# A lab notebook on a 67-residue minibinder for TsaE

## The two sequences and the site

Target, the tRNA threonylcarbamoyladenosine biosynthesis protein TsaE from Planctomycetota (possibly one domain of it): MSSAWAIELCSRSVAETLAIGLAIGGAMQEGDVLALVGELGAGKTHLAKGLARGLGVADDRAVTSPTFVLINEYRGRCVVHHIDAYRLRSGAELAAVGFDELCEGGAVVLVEWADRVREVMPPGCGWLTIEATGESTRRLRLESEDARLASRLAAAGLDQWRAAVDKS

Starting minibinder, the first template: PPPPNRYRVLLGGNLKTMEPSANPAEEEAQFRRMYEAGEITEEEYREAMELVRRGAEIAREAARRAR

Backbone model:
């Protein structure tokens, strides 16, 4: 899929992964949907904690949810729905519990394992992919076809982590 | 104080609201209470126990990979 806007980032530590999440969450607003994609253990939980902090969630201990929870709800500057699609068999199961309404309800929606439910993800949502490139290092790609979300993400202060090869 | 967070789990095709829990034993106890109170069916209870067991396995694997 071709994206209107994208940035590639490098993280050298858990702390940088958290900081990247914080910056992204600080730029997000009501109505934004962000997909989080990565292999088990890649760092999605650290990203989710950072994102939640950036959205103003005061107690991020709740972001380390039990492994069977489908939907966590947090309150920051707006409602945050944090969905973990790992156990879902298809997007149909997510749709059946009112996913469209969650996305349209004036909240921020974060979806882990979103590639498992790609067929029901909103067309304008952001996609954040994280990949392990070493023991402590990660490569991230953040993309959006929605110009409004892209504009906010472009202003989030992510350049300090920009991957060198992304400049071309 | 901030409002409590809400946790929801899919059992039998329906969302069930849960209290936050810190470990698998607390998770199992909560599902047992729900079953004993008639809030979930026996089939949903069996599904919940399988979810807790498999979730614990997934969490251990994630921890190994994350180091």
């Amino acid at each position: 899929m071709s994206s209107a806007w994208a940035i590639e980032l490098c993280s050298r530590s858990v702390a940088e992964t958290l900081a990247i999440g914080l910056a992204i969450g600080g730029a997000m607003q009501e109505g934004d949907v962000l997909a989080l994609v990565g292999e088990l253990g890649a760092g999605k939980t650290h990203l989710a904690k950072g994102l939640a902090r950036g959205l103003g969630v005061a107690d991020d201990r709740a972001v380390t949810s039990p492994t069977f929870v489908l939907i966590n709800e947090y309150r920051g500057r707006c409602v945050v729905h944090h969905i973990d699609a790992y156990r879902l068999r298809s997007g149909a199961e997510l749709a059946a519990v009112g996913f469209d309404e969650l996305c349209e309800g004036g909240a921020v929606v974060l979806v882990e394992w979103a590639d498992r439910v790609r067929e029901v993800m909103p067309p304008g949502c952001g996609w954040l992919t994280i990949e392990a490139t070493g023991e402590s290092t990660r490569r991230l790609r953040l993309e959006s076809e929605d110009a409004r979300l892209a504009s906010r993400l472009a202003a989030a202060g992510l350049d300090q982590w920009r991957a060198a090869v992304d400049k071309s | 104080p901030p409002p409590p967070n809400r946790y929801r789990v899919l059992l039998g095709g329906n969302l069930k609201t849960m209290e936050p829990s810190a470990n698998p034993a607390e998770e199992e106890a909560q599902f047992r209470r729900m079953y004993e109170a008639g809030e979930i069916t026996e089939e949903e209870y069996r599904e919940a126990m399988e979810l807790v067991r498999r979730g614990a396995e997934i969490a251990r694997e994630a921890a190994r990979r994350a180091r």

TsaE takes part in making a modified base found in certain tRNAs. The structures and the binding changes below are all computed: each verdict reflects how favorably a structure prediction model rated that variant's interface, and nothing was measured.

The site on the target combines a strand, Leu70 to Arg75, with the loop before it, Thr64 to Val69, and two further loops around Leu40 and Arg87. It offers greasy surface at Leu40, Phe68 and Leu70, a negative charge at Glu73, and a positive one at Arg87. The binder has two short strands followed by two helices. At the outset the model gave the template no settled placement on the target, so no contacts could be assigned to it.

## Strands and helix 2

The first variant was L15F + V52A + A56V. Leu15 sat in the binder's strand 2, Val52 and Ala56 in its helix 2; none had an assignable contact. The binder carrying these replacements was predicted to underperform the template, which was kept. The variant had no reliable placement either, so the contacts could not explain the drop.

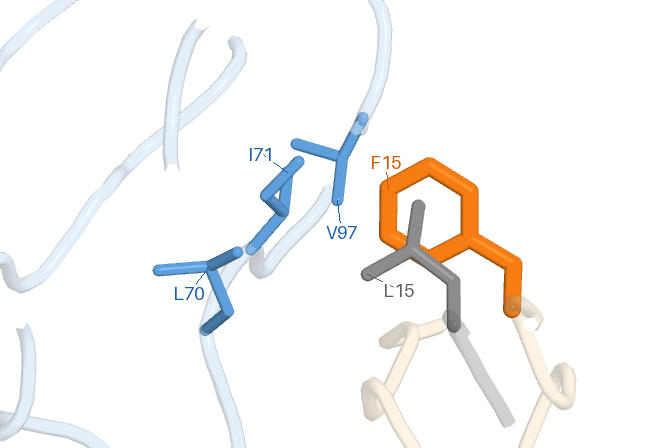
Close-up of L15F, with the old side chain in gray, the new one in orange and the target's Leu70, Ile71 and Val97 in blue. Throughout, dashed lines are the polar contacts of just the one model drawn; the description keeps to bonds found in a majority of the models.

Next came Y7F + L10F + A62W, with Tyr7 and Leu10 in strand 1 and Ala62 in helix 2, again without assignable contacts. The short version: likely worse binding, and the template stayed. Y7F removed a hydroxyl while the other two replacements added bulk, but without a dependable pose no cause could be picked out.

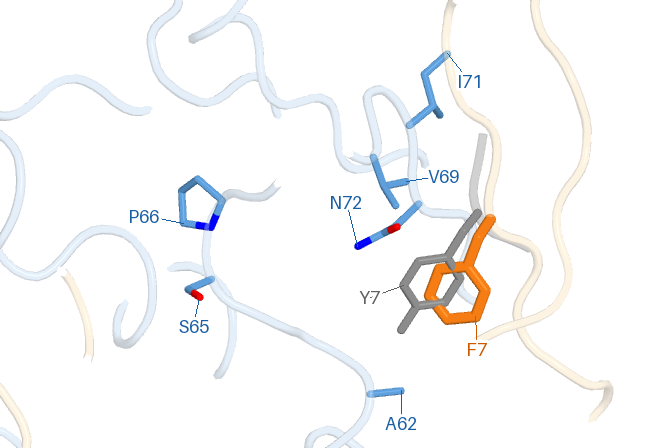
Close-up of Y7F, with the target's Ala62, Ser65, Pro66, Val69, Ile71 and Asn72.

L15I + E27N + G55K then changed strand 2, helix 1 and helix 2 together. None of the old residues had a known contact. The predicted consequence was weakened binding, and the template was retained. The pose remained unsettled, leaving the result unexplained.

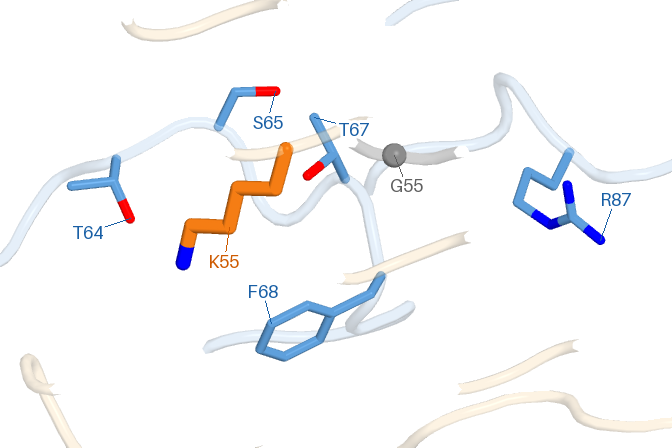
Close-up of G55K, with the target's Thr64, Ser65, Thr67, Phe68 and Arg87.

N5Q + Y7W + E27N altered the loop before strand 1, strand 1 itself and helix 1, all still without assigned contacts. Introducing these replacements was predicted to increase affinity greatly, and the variant became the template. A clear interface now appeared. Gln5 hydrogen-bonded to the backbone of the target's Ala62 and to Asn72, and lay against Ala62 and Tyr74. Trp7 covered Ser65, Pro66, Val69 and Asn72, while Asn27 rested on Phe68. Trp7's broad aromatic surface probably helped, though the three replacements could not be separated.

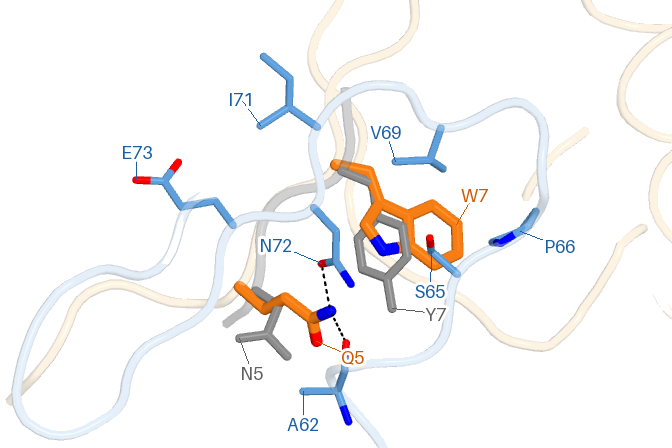
Close-up of N5Q and Y7W, with the target's Ala62, Ser65, Pro66, Val69, Ile71, Asn72 and Glu73.

## The Phe68 and Thr67 surface

V9R + V52D + I58N replaced three greasy residues. Val9 in strand 1 had packed against the target's Phe68 and Val69, Val52 in helix 2 against Phe68, and Ile58 in helix 2 against Thr67. Applied to this binder, the set was modelled to yield a far looser one, so the template stood. No settled contacts remained, plausibly because charged and polar groups replaced greasy ones beside Phe68 and its neighbors.

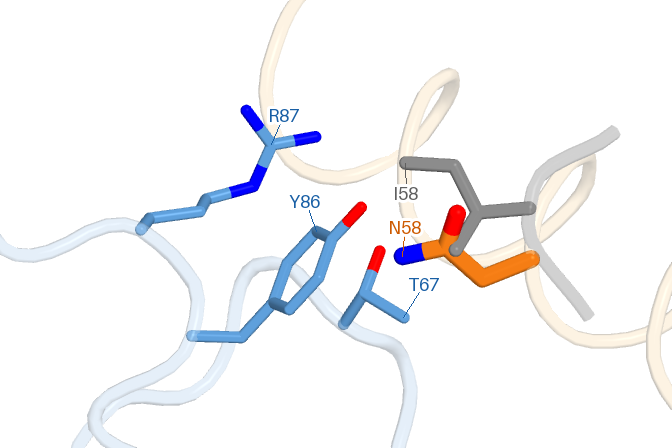
Close-up of I58N, laid onto the earlier design's pose, with the target's Thr67, Tyr86 and Arg87.

Q5F + L10F + I58P touched both ends of the interface. Gln5 had supplied its hydrogen bonds to Ala62 and Asn72, Leu10 had packed on the target's Leu70, and Ile58 on Thr67. The variant was predicted to underperform the template by a wide margin and was dropped. The confident placement was lost. One likely contributor was proline, which fits poorly inside a helix.

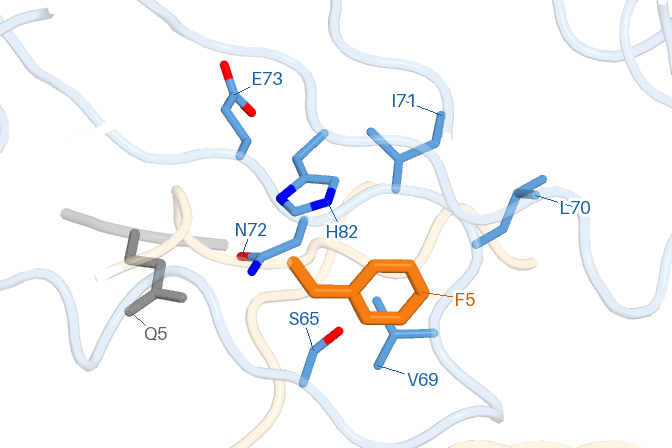
Close-up of Q5F, laid onto the earlier design's pose, with the target's Ser65, Val69, Leu70, Ile71, Asn72, Glu73 and His82.

Q5K + F31V + G55N returned to the loop and both helices. Gln5 held the same polar contacts, Phe31 in helix 1 packed on the target's Phe68, and Gly55 in helix 2 only grazed Thr67. The short version: likely much worse binding, with the template unchanged. The contacts could no longer be placed. Valine offers less surface than phenylalanine to Phe68, which may have contributed.

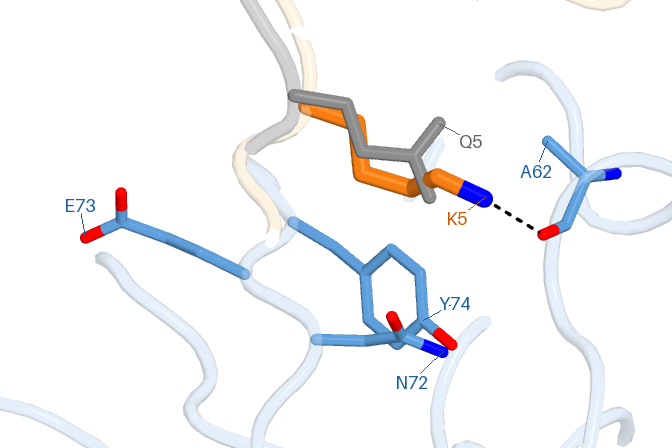
Close-up of Q5K, with the target's Ala62, Asn72, Glu73 and Tyr74.

## Helix 2 and the first strand

E19P + E28I + R54E changed a loop, helix 1 and helix 2 at residues with no steady target contact. The predicted consequence was strengthened binding, and all three replacements were carried forward. Glu54 now packed on the target's Arg87 and formed a salt bridge with it; Pro19 and Ile28 still made no steady contact. Trp7 also gained packing on Phe68. Opposite charges meeting at Arg87 offer a likely reason, although the other two replacements could have acted through the binder's own fold.

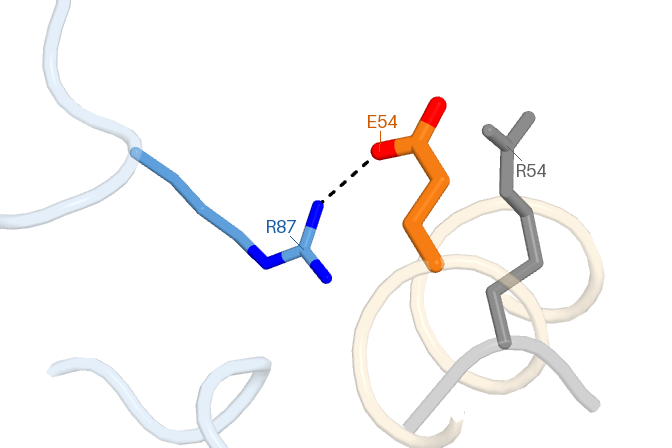
Close-up of R54E, with the target's Arg87.

R6Y + R8K + L10I rewrote strand 1. Arg6 had a backbone-to-backbone hydrogen bond, packing and a salt bridge with the target's Glu73. Arg8 had backbone hydrogen bonds to Leu70 and Ile71, packing on Ile71 and a salt bridge with Glu73. Leu10 packed on Leu70. Introducing the set was predicted to decrease affinity sharply, so the template was kept. Tyr6 only grazed Ile71, Asn72 and Glu73. Lys8 kept all but its salt bridge, Ile10 still packed on Leu70, and Gln5 lost its packing on Ala62. Loss of positive charge at position 6 probably mattered.

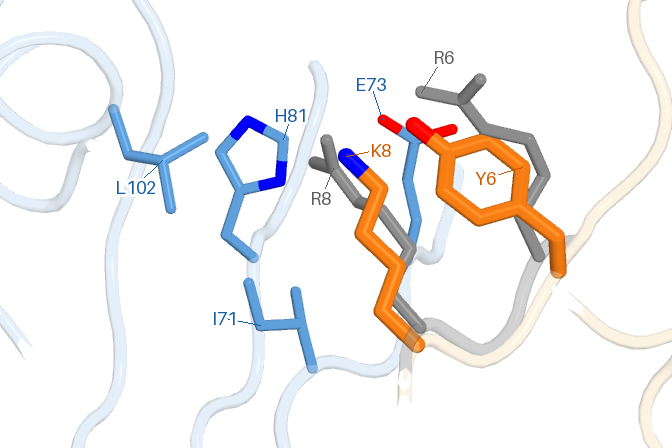
Close-up of R6Y and R8K, with the target's Ile71, Glu73, His81 and Leu102.

R6N + F31M + A62N removed Arg6's contacts with Glu73 again, along with Phe31's packing on Phe68 and Ala62's packing on the target's Leu40. Applied to the binder, these replacements were modelled to yield a far looser one, and the template remained. The pose was no longer dependable. Asparagine's lack of charge beside Glu73 is one plausible reason among three changed sites.

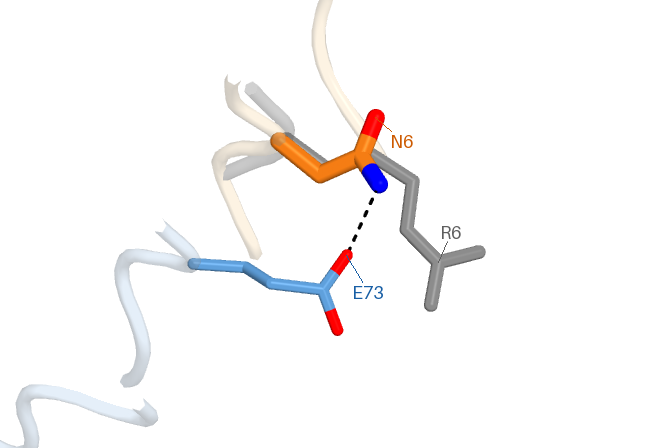
Close-up of R6N, with the target's Glu73.

V9A + V52M + R65L involved two valines packed on the target's Phe68, and Arg65, near the end of helix 2, packed on Leu40. The variant was predicted to fall far short of the template, which stayed in place. No reliable contacts survived. V9A cut away greasy surface facing Phe68, a possible cause, but the bundle hid each replacement's share.

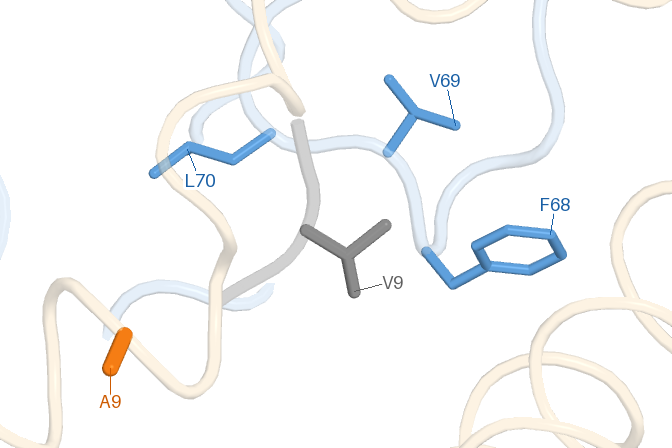
Close-up of V9A, laid onto the earlier design's pose, with the target's Phe68, Val69 and Leu70.

## The loops and both helices

P4E + N23D + G55S combined two loop replacements with one in helix 2. Pro4 had grazed the target's Glu73, Asn23 had no steady contact, and Gly55 had brushed Thr67 and Arg87. The short version: likely better binding, and the variant became the template. Ser55 now hydrogen-bonded to both the backbone and the side chain of Thr67. Glu4 made only light contact with Glu73, Tyr74 and Arg75, and Asp23 none. The serine hydroxyl, a polar group glycine lacks, is the likeliest contributor.

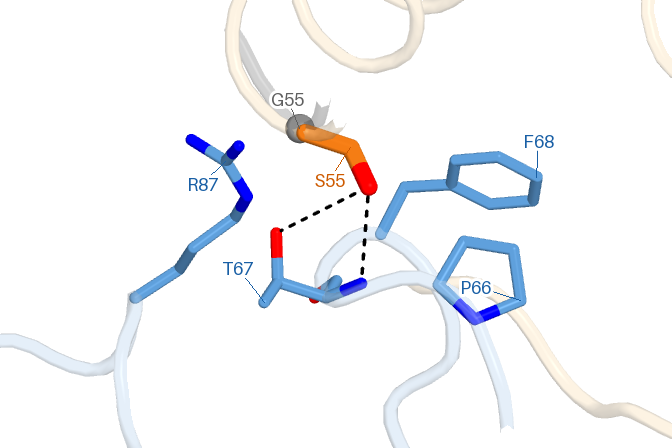
Close-up of G55S, with the target's Pro66, Thr67, Phe68 and Arg87.

L51P + A62I + R65N ran along helix 2. Leu51 had packed on the target's Phe68 and Arg87; Ala62 and Arg65 had packed on Leu40. The predicted consequence was severely weakened binding, and the template was not replaced. Pro51 touched Arg87 but not Phe68, and the other two new residues had no steady contact. Met18 and Ser55 gained packing on Phe68, but Arg6 lost its backbone hydrogen bond to Glu73, Trp7 its packing on Ser65, and Ser55 its hydrogen bond to Thr67's side chain. Proline's poor fit within a helix may have driven part of this.

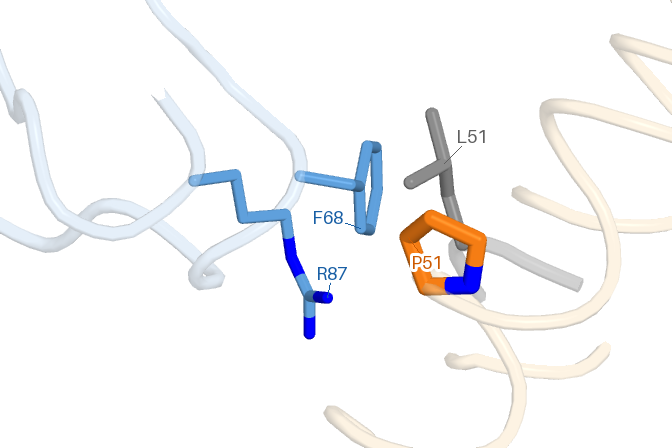
Close-up of L51P, with the target's Phe68 and Arg87.

E4D + L15S + E54M followed. Glu4 had grazed Glu73, Tyr74 and Arg75, Leu15 had packed on the target's Val97, and Glu54 had its salt bridge with Arg87. Introducing the three was predicted to lower affinity greatly, so the template was kept. The contacts became unreliable. Small, polar serine is a weak substitute for leucine against Val97, though E54M also removed a charge.

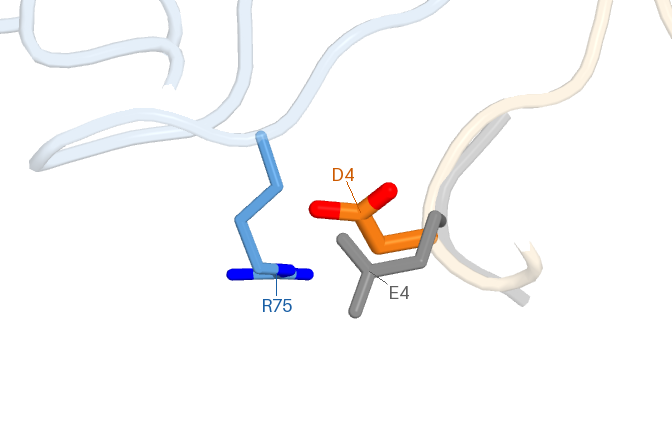
Close-up of E4D, with the target's Arg75.

N27A + L51A + V52A trimmed three residues that packed on Phe68, with Leu51 also reaching Arg87. Applied together, they were modelled to yield a looser binder, and the template stayed. Ala27 and Ala52 still touched Phe68, but Ala51 reached only Arg87. Ser55 gained packing on Phe68, while Gln5 lost Ala62, Trp7 lost Ser65 and Arg8 lost its salt bridge with Glu73. Reduced greasy surface is the probable reason.

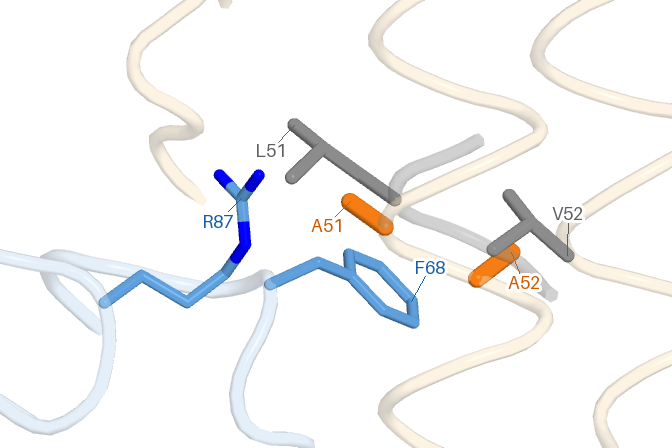
Close-up of L51A and V52A, with the target's Phe68 and Arg87.

E4Q + Q5L + E54Y changed Glu4's light contacts, Gln5's packing on Ala62 and hydrogen bonds to the Ala62 backbone and Asn72, and Glu54's salt bridge with Arg87. The variant was predicted to perform far below the template and was set aside. No settled pose remained. Leucine cannot make glutamine's side-chain hydrogen bonds, a likely part of the loss.

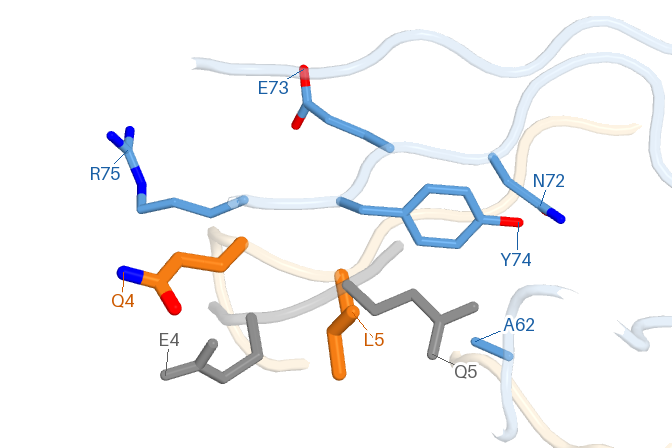
Close-up of E4Q and Q5L, with the target's Ala62, Asn72, Glu73, Tyr74 and Arg75.

## Strand 1 and the ends of helix 2

W7F + R8Y + P19N put a smaller aromatic where Trp7 had covered Ser65, Pro66, Phe68, Val69 and Asn72 and hydrogen-bonded to Asn72. Arg8 had its backbone bonds, Ile71 packing and Glu73 salt bridge; Pro19 had no steady contact. The short version: likely far worse binding, with no change of template. Phe7 kept only Val69 and Asn72. Tyr8 retained the backbone bonds and packed on Ile71 and Glu73, while Asn19 touched nothing steadily. Phenylalanine's smaller surface probably contributed.

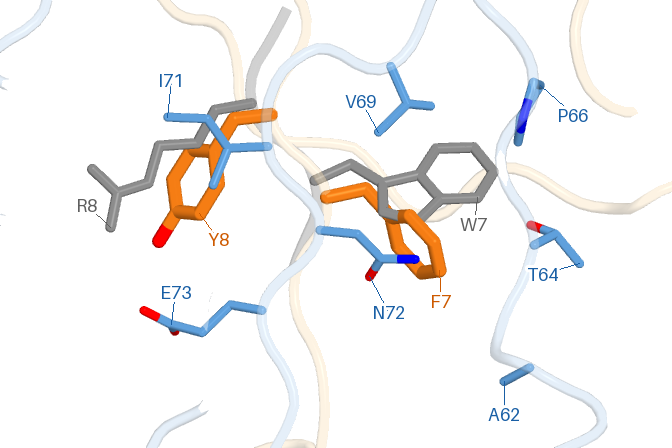
Close-up of W7F and R8Y, with the target's Ala62, Thr64, Pro66, Val69, Ile71, Asn72 and Glu73.

R8Y + L51M + E54R retested Tyr8 in other company. Arg8 and Glu54 supplied salt bridges to Glu73 and Arg87, and Leu51 packed on Phe68 and Arg87. The predicted consequence was essentially preserved binding, so the template was left as it was. Tyr8 again kept the backbone bonds and packed on Ile71 and Glu73, Met51 matched leucine's contacts, and Arg54 only skimmed Tyr86 and Arg87. Packing by Tyr8 may have offset its lost charge.

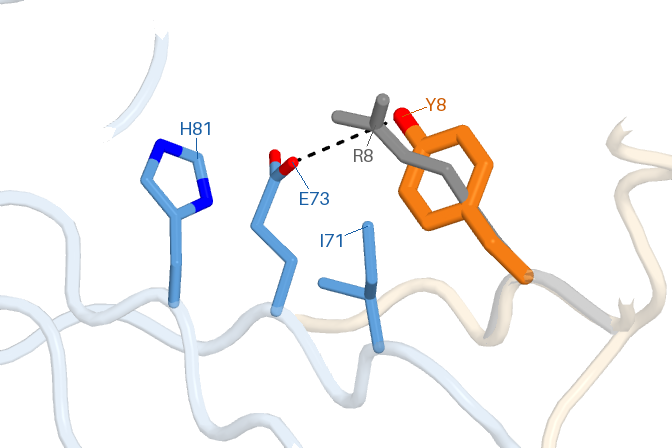
Close-up of R8Y, with the target's Ile71, Glu73 and His81.

R6N + R8E + A62Q changed both strand arginines that paired with Glu73, plus Ala62 on Leu40. Introducing them was predicted to reduce affinity greatly, and the template was retained. Asn6 merely grazed Ile71 and Glu73, and Glu8 kept only its backbone bonds. Gln62 packed on Leu40 and Gly41, Val9 gained Val69, Ser55 gained Phe68, and Arg65 gained a hydrogen bond to Leu40's backbone. Yet Gln5 lost its packing on Ala62 and both hydrogen bonds. Placing a negative charge near Glu73 probably hurt.

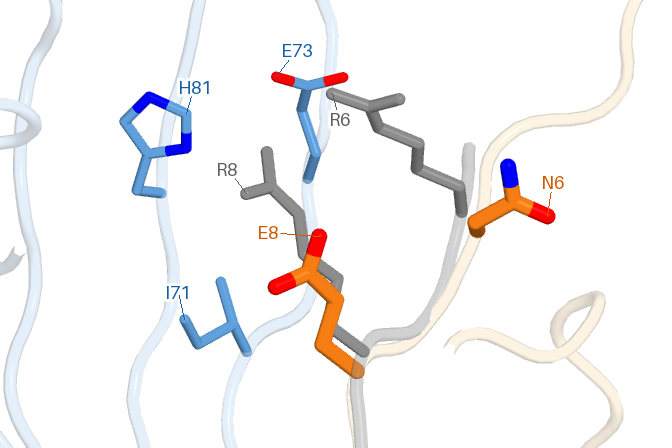
Close-up of R6N and R8E, with the target's Ile71, Glu73 and His81.

## What this target wants from a binder

The best design overall was the template that followed P4E + N23D + G55S, also carrying the replacements from the two earlier improvements. It was predicted to bind far better than the starting design: PPPEQRWRVLLGGNLKTMPPSADPAENIAQFRRMYEAGEITEEEYREAMELVRESAEIAREAARRAR

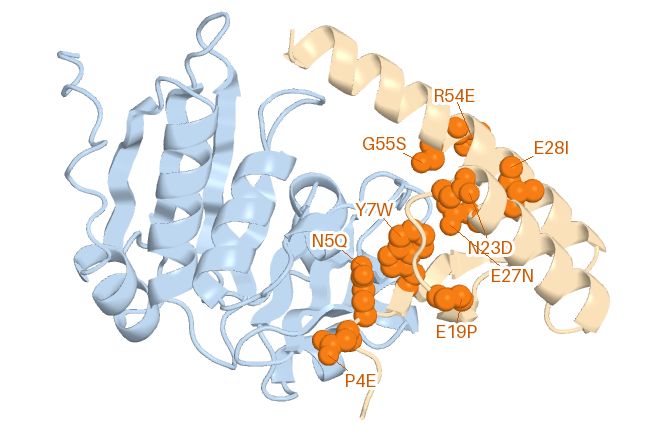
The whole final complex, target in pale blue and binder in pale orange, with the side chains that differ from the start as orange spheres.

The predictions favor a strand 1 that runs along the target's Leu70 to Glu73 and pairs with it through backbone hydrogen bonds. Position 5 favors glutamine, which bonds to Ala62's backbone and Asn72; phenylalanine, lysine and leucine all appeared in failing sets. Position 7 favors tryptophan's large aromatic surface. Position 6 favors arginine opposite Glu73, as both tyrosine and asparagine came with large losses. Position 8 is more forgiving: tyrosine was tolerated in one set, but glutamate is best avoided beside Glu73.

Around Phe68, the predictions favor greasy side chains at positions 9, 31, 51 and 52. Methionine was tolerated at 51, but sets with methionine at 31 or 52 fared far worse, so greasiness alone is not a guarantee. Positions 10 and 15 favor leucine against Leu70 and Val97, and position 58 favors isoleucine near Leu40, Thr67 and Tyr86. Charge at 9 or 52, and proline at 51 or 58, are best avoided.

On helix 2, serine at 55 suits Thr67. Glutamate at 54 can pair with Arg87, yet arginine there was tolerated in one set, so that salt bridge looks helpful rather than essential. Beside Leu40, alanine at 62 and arginine at 65 are the safer choices, since every set that changed either was predicted to bind worse.

Most of these lessons come from replacements made together, so each is a lead for single-change tests. Whether any of these designs binds in reality remains unknown.